Editing a minibinder against a Clp protease subunit

The starting design was a 71-residue minibinder that laid two helices and an N-terminal loop against the ATP-dependent Clp protease proteolytic subunit of Deinococcus peraridilitoris. All structures and binding effects here were predicted from model-generated interfaces, and none was measured.

Target: MPGEGHARSVVLSGPLDHFCASDAAAHLLALDLDDPISPIEVLVGTPVGSVRAALALGDVLCEISAPTLTVGLGSLGLPGALVLVTGRRRRALEHCQIDLFFTSGSSWCDASTPVTVQANEAVLLRESVLLTLLKRTRLSQAELFRRLRVPQPMSAQEAWSSGLIDEVQRR

Starting binder: MKLSGELTEEELEALYEMIDRVFDYFGESDLPPEEIFSRASKVIFAVLEENEDFDNPEEVMELADEFIEEA

Modelled complex:
């Protein structure tokens, strides 16, 4: 089964959409119910996805009792990074790259949503992202605004220096 | 393409570019995050109240700059 890890592991690969987030949340809750003490490992290799889905999954990670270890691998976009920084312990593999770039855009394929509703959603989502990253990393407010605005991949070492992760995992 | 009530791709792009610019402006300040969001929201919705037409992104940005000065 693609995406399944070890006995107490949850693997996020491909786009982090609401299906992926819901499936991962259900898996986390089941593991936590089975053993609320032993650590759960969450492997994050999601270059794209939904910020809203990532925040929802992050909420579940914060609610379970088991200690969590999040591990970044490959390329992470902002949704993957948001999950990564909710881990109680956090690692990234040596060649992991993380890009916090965030556009305020939403799907313009949606039905006739009023512009004021779209603007409000964009503002609230940006607020949630900013507050989450300020709370969970050592990035300054100014650096965070810059990284949200312009694509700029971080190396695993830069992520460590910025407080996104606790450790770079080497081979 | 799109029918009545939907923003065009250009209008959506202008909307989100304006939002990003307003937050970039206040993000360079020493204000606490809640104050940044309050002020940015006021500017964004003042622009929307004044002009829902985003046919010219530069005009939207000029309005944002004007309301930023008032904030």
């Amino acid at each position: 089964m693609p995406g399944e890890g070890h006995a107490r592991s949850v693997v996020l690969s491909g786009p982090l959409d609401h299906f992926c987030a819901s499936d991962a949340a259900a898996h986390l809750l089941a593991l936590d119910l089975d053993d609320p003490i032993s650590p759960i490992e969450v492997l994050v290799g999601t270059p794209v996805g939904s910020v809203r889905a990532a925040l929802a999954l992050g909420d579940v990670l914060c609610e379970i009792s088991a200690p969590t270890l999040t591990v970044g691998l490959g390329s992470l976009g902002l949704p993957g990074a948001l999950v990564l920084v909710t881990g109680r312990r956090r690692r990234a593999l040596e060649h992991c790259q993380i890009d916090l770039f965030f556009t305020s855009g939403s799907s313009w394929c949606d039905a006739s949503t009023p512009v004021t509703v779209q603007a409000n959603e964009a503002v609230l989502l940006r607020e949630s992202v900013l507050l989450t990253l300020l709370k969970r990393t050592r990035l300054s407010q100014a650096e965070l605004f810059r990284r949200l605005r312009v694509p700029q991949p971080m190396s695993a070492q830069e992520a460590w220096s910025s407080g996104l992760i606790d450790e770079v995992q080497r081979r | 393409m799109k029918l009545s009530g939907e923003l065009t791709e250009e209008e959506l792009e202008a909307l989100y570019e304006m939002i990003d610019r307003v937050f970039d402006y206040f993000g360079e300040s020493d204000l606490p995050p809640e104050e940044i969001f309050s002020r940015a929201s006021k500017v964004i919705f003042a622009v929307l109240e004044e002009n829902e037409d985003f046919d010219n992104p530069e005009e939207v940005m000029e309005l944002a700059d004007e309301f930023i000065e008032e904030a």

Below, residues numbered above 100 belong to the target and the rest to the binder. The binder's first helix set L15, Y16, I19 and F23 along the target helix running from V115 to R126, while D20 and D24 formed salt bridges with R126 and R149. Its second helix placed I36 against F145, F37 against E127 and L130, and F45 and L48 near T116. Each round edited the template, meaning the best design so far.

Round 1 tried L48→I, which ranked above the starting design for predicted binding. Leucine in the second helix had rested on T116, whereas isoleucine only grazed T116 and A119. These lighter contacts do not explain the gain. The variant became the template.

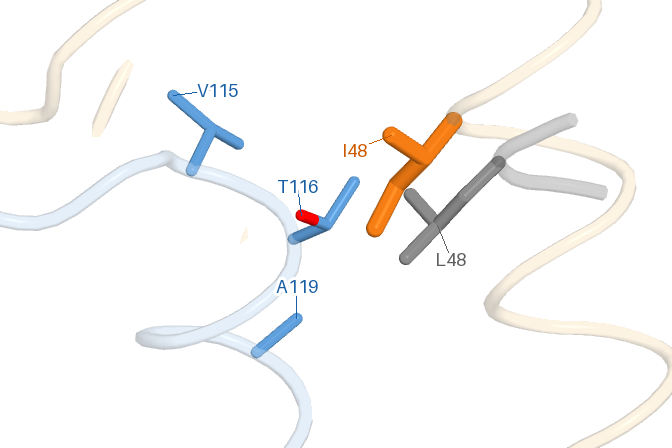
L48→I beside target V115, T116 and A119, with the old side chain gray, the new one orange and target residues blue. In every panel, a dashed line is a polar contact in that particular model; the text follows the consensus of the predictions, so the two can differ.

For F45→L in round 2, the computed verdict was neutral. The smaller side chain kept T116 but let go of N120. Elsewhere, S4 and L12 picked up W108 and F37 reached V123, while Y16 lost its hydrogen bond to Q118. Gains and losses may have cancelled, and the template kept F45.

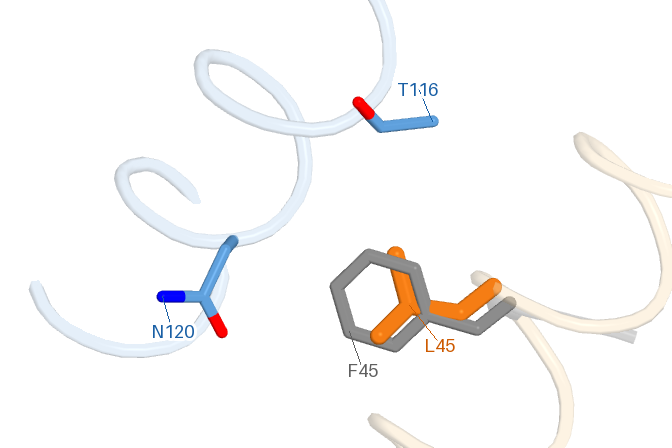
F45→L with target T116 and N120.

Round 3 paired M1→F with P32→L, and modelled binding moved downward. The terminal methionine had lain against P114, but phenylalanine found no stable partner, and L3 also left P114. Loop position 32 brushed Q141 either way. This round alone could not apportion the loss, and neither edit was kept.

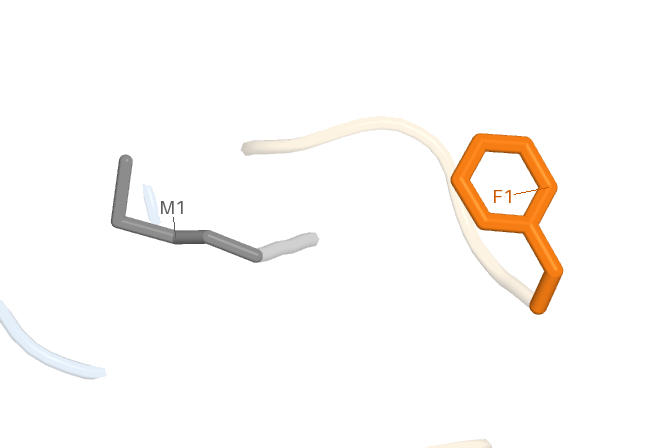
M1→F with the old binder laid onto the new pose and no target residue near enough to draw.

With P33→G in round 4, predicted affinity stayed about level. At the start of the second helix, proline's packing against Q141 gave way to a backbone hydrogen bond with the same residue, apparently an even trade. Proline stayed.

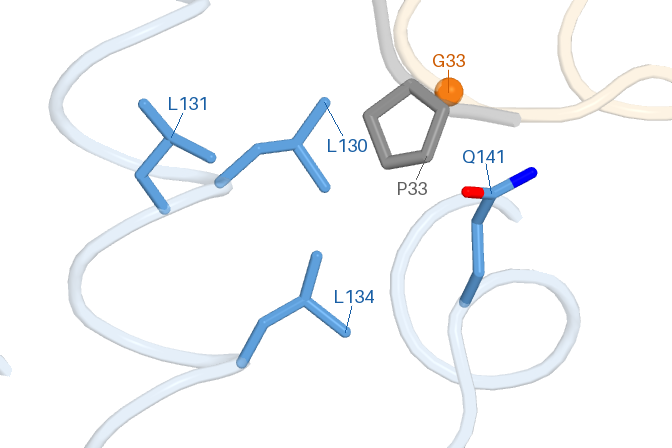
P33→G with target L130, L131, L134 and Q141.

Round 5's E28→Y ranked below the template for predicted binding. Glutamate in the first helix had formed a salt bridge with R149, while the uncharged tyrosine merely skimmed R146. Losing the charge pair was a plausible cause, though the L3–P114 and D20–S104 packing also disappeared.

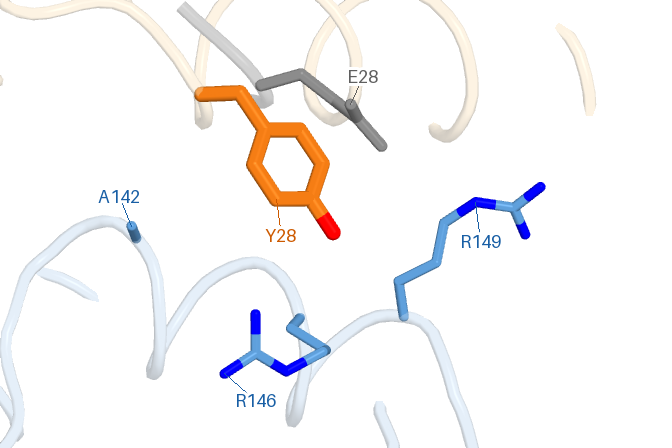
E28→Y with target A142, R146 and R149.

Round 6 combined L12→R and I19→L in the first helix, and the prediction was unfavorable. Arginine made a hydrogen bond to Q118, but Y16 lost its own. Isoleucine had fitted against S104 and A119, whereas leucine made only glancing contact with A122, V123 and R126. D20 also lost its bond to the S104 backbone. Neither edit could be singled out, and both were dropped.

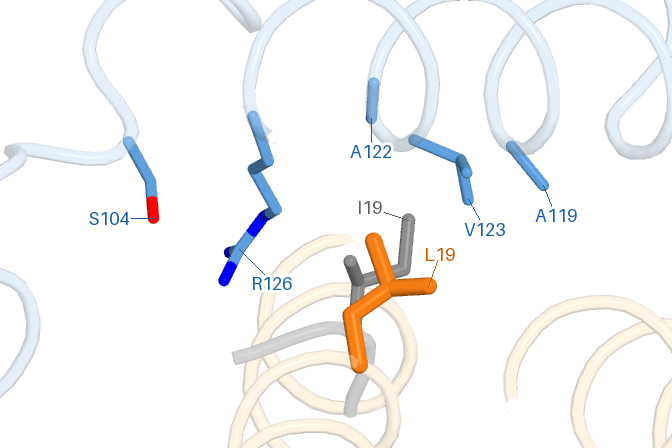
I19→L with target S104, A119, A122, V123 and R126.

After L15→I in round 7, modelled binding fell. Leucine had just reached V115 and A119, and isoleucine retained only a faint contact with V115. Branching closer to the backbone may have left this space less well filled.

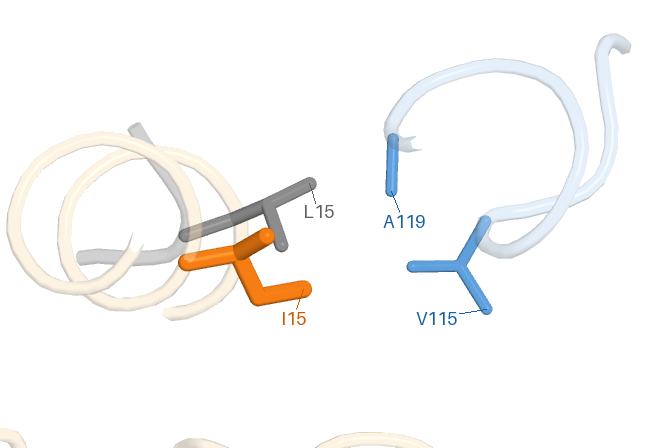
L15→I with target V115 and A119.

Round 8 introduced G27→K, and expected affinity went down. Lysine in the first helix leaned on F145, which glycine had scarcely met, and E17 and D20 gained salt bridges to R149. However, I19 and D20 stopped packing against S104, and P33 left Q141. The added bulk may have shifted the binder, costing more than the new contacts returned.

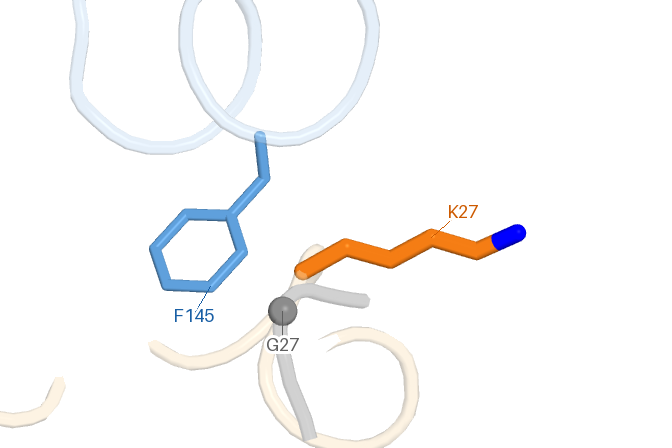
G27→K with target F145.

Round 9's F23→E and F37→D ranked far below the template for predicted binding. Between them, the two rings had covered V123, R126, E127 and L130; with acids in their place, the binder could not be placed reliably. Removing so much nonpolar surface and putting a negative charge near E127 were likely reasons, though the edits' shares were unknown.

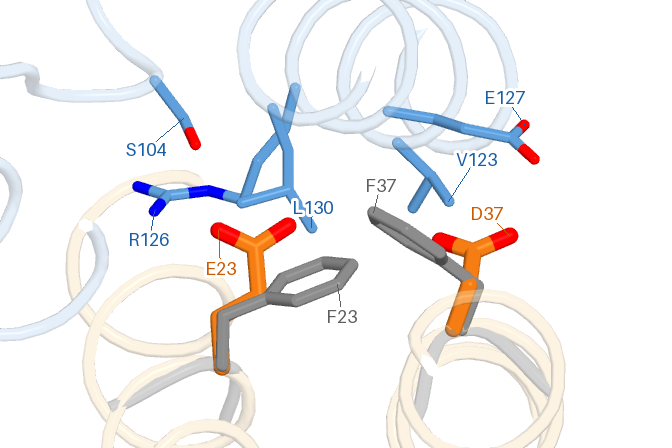
F23→E and F37→D laid onto the earlier pose, with target S104, V123, R126, E127 and L130.

For E28→G with F37→Y in round 10, the computed verdict was strongly unfavorable. Glycine gave up the R149 salt bridge, although D24 gained one. Tyrosine kept E127 and reached V123 but lost R126 and L130. Its hydroxyl may have suited that patch poorly, and glycine may have loosened the first helix, but the pair left these effects entangled.

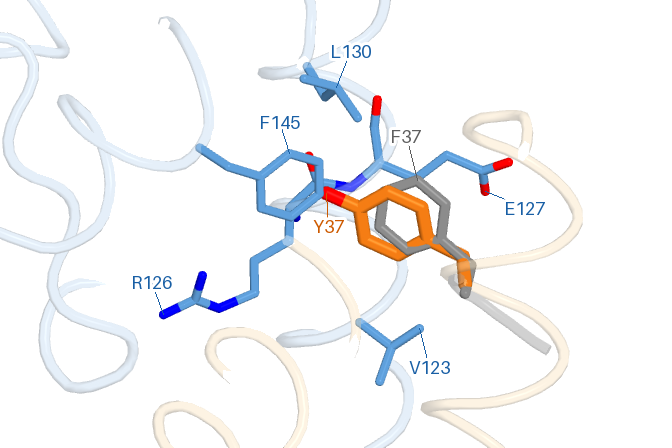
F37→Y with target V123, R126, E127, L130 and F145.

Round 11 tested P32→L alone, and modelled binding declined. Both residues only brushed Q141, and L3 lost P114, so the local contacts explained little. Proline's rigidity may help shape the loop into the second helix. This edit could thus have accounted for round 3 without M1→F.

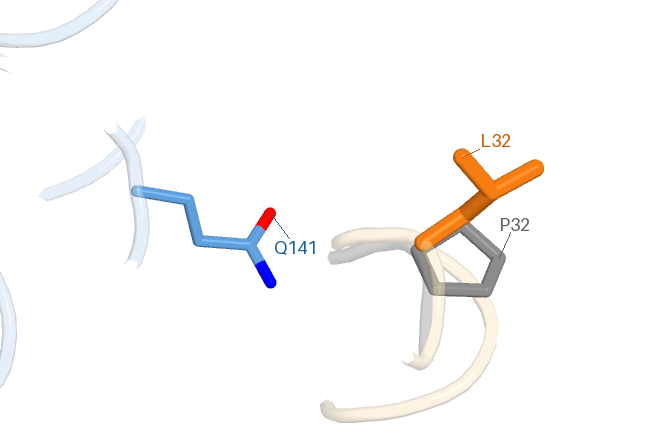
P32→L with target Q141.

With I36→S in round 12, predicted affinity dropped sharply. Isoleucine had sat against the ring of F145, while the small, polar serine only grazed Q141, and I19 came off S104. Position 36 appeared to be a hydrophobic anchor for the second helix.

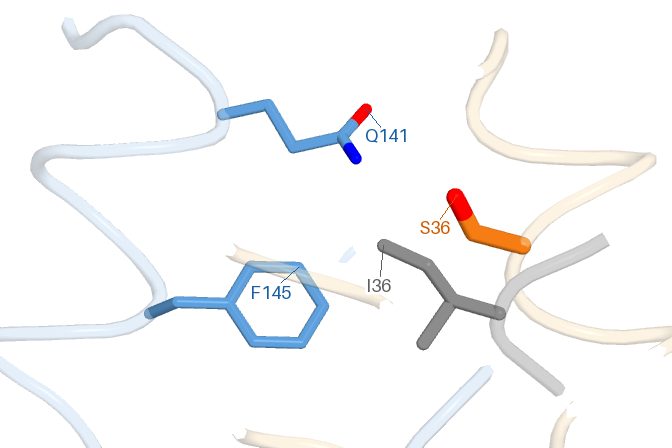
I36→S with target Q141 and F145.

Round 13's Y16→N ranked lower than the template for predicted binding. Tyrosine had spanned S104, G105 and A122 while hydrogen bonding to Q118. Asparagine kept only S104, and the hold of I19 and D20 on that residue loosened. A short polar group evidently could not replace a ring that both packed and bonded.

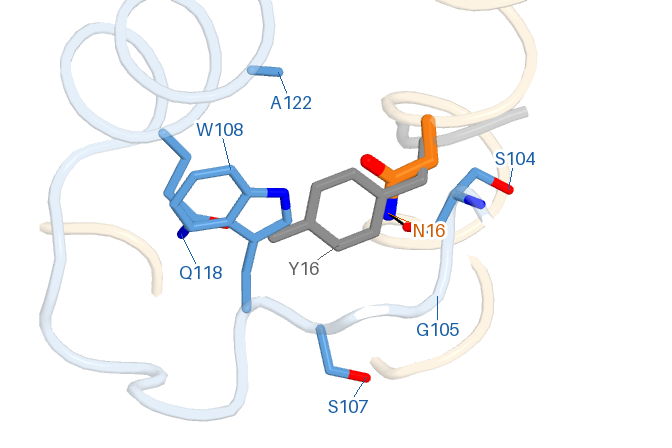
Y16→N with target S104, G105, S107, W108, Q118 and A122.

For E28→M in round 14, the prediction was unfavorable. Methionine made no lasting target contact, and a new D24–R149 salt bridge did not rescue it. Every variant that removed E28 had lost ground, consistent with an acid being useful here.

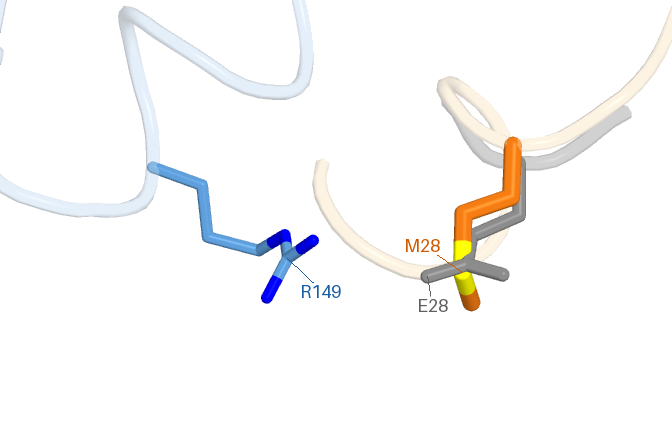
E28→M with target R149.

After L15→F in round 15, modelled binding moved upward. Where leucine had made only light contact, the ring settled against V115, Q118 and A119. S4 and L12 also gained W108, and I19 gained A122. Taken with round 7, this suggested room for a larger, flatter side chain. The variant became the template.

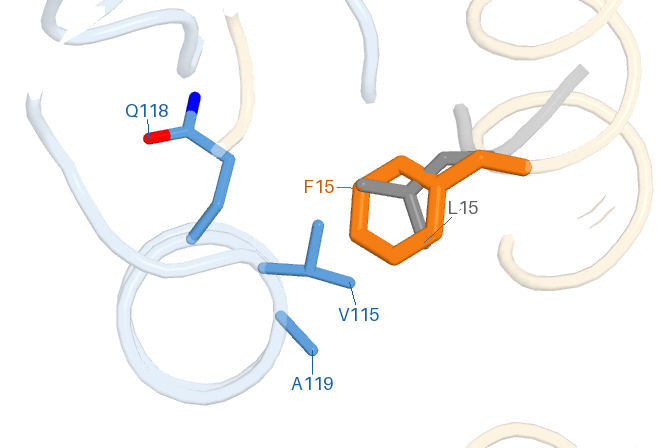
L15→F with target V115, Q118 and A119.

Round 16 paired S4→L with R39→K, and expected affinity rose. In the N-terminal loop, leucine gave up serine's W108 contact and side-chain hydrogen bond to T113. It kept the backbone-to-backbone bond with T113 and nestled against T113, V115 and Q118. Position 39 had no stable target contact as either residue. The new packing was the likelier cause, but neither edit was tested alone. Both were kept.

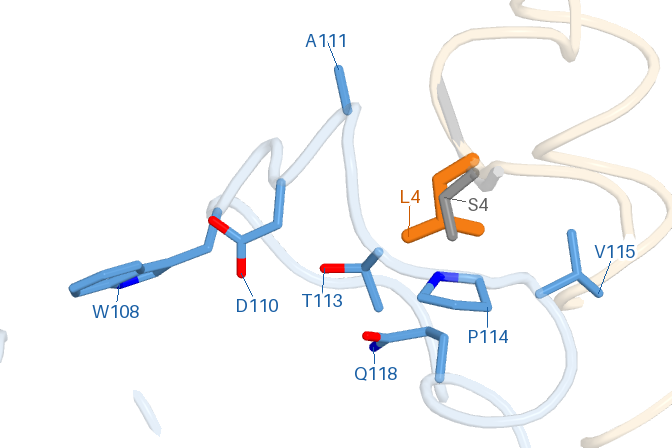
S4→L with target W108, D110, A111, T113, P114, V115 and Q118.

That variant was the best overall, carrying L48→I, L15→F, S4→L and R39→K. Its interface was modelled with confidence, and its predicted binding ranked far above the start.

Final binder: MKLLGELTEEELEAFYEMIDRVFDYFGESDLPPEEIFSKASKVIFAVIEENEDFDNPEEVMELADEFIEEA

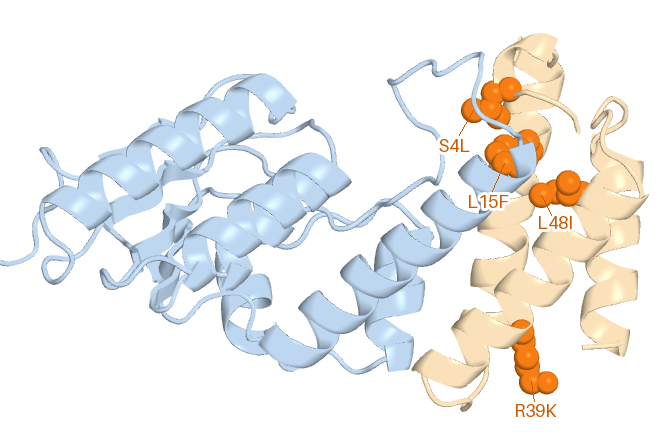
The final complex, with the target pale blue, the binder pale orange and side chains that differ from the start as orange spheres.

The predictions favor a binder that covers the target's V115–L130 helix with nonpolar side chains. That means phenylalanine at 15, isoleucine at 48 and probably leucine at 4 around V115, with the N-terminal backbone hydrogen bonding to A111, T113 and V115. Further along, paired edits point to keeping isoleucine at 19 and phenylalanine at 23 and 37. Position 36 needs a hydrophobic side chain against F145.

The favored polar contacts are tyrosine at 16 bonding to Q118 and an acid at 28 near R149, alongside the untested D20 at S104 and R126. Positions 33 and 45 tolerated glycine and leucine, respectively. The predictions argue against small polar residues at 16 or 36, acids at both 23 and 37, isoleucine at 15, lysine at 27 and leucine in place of P32.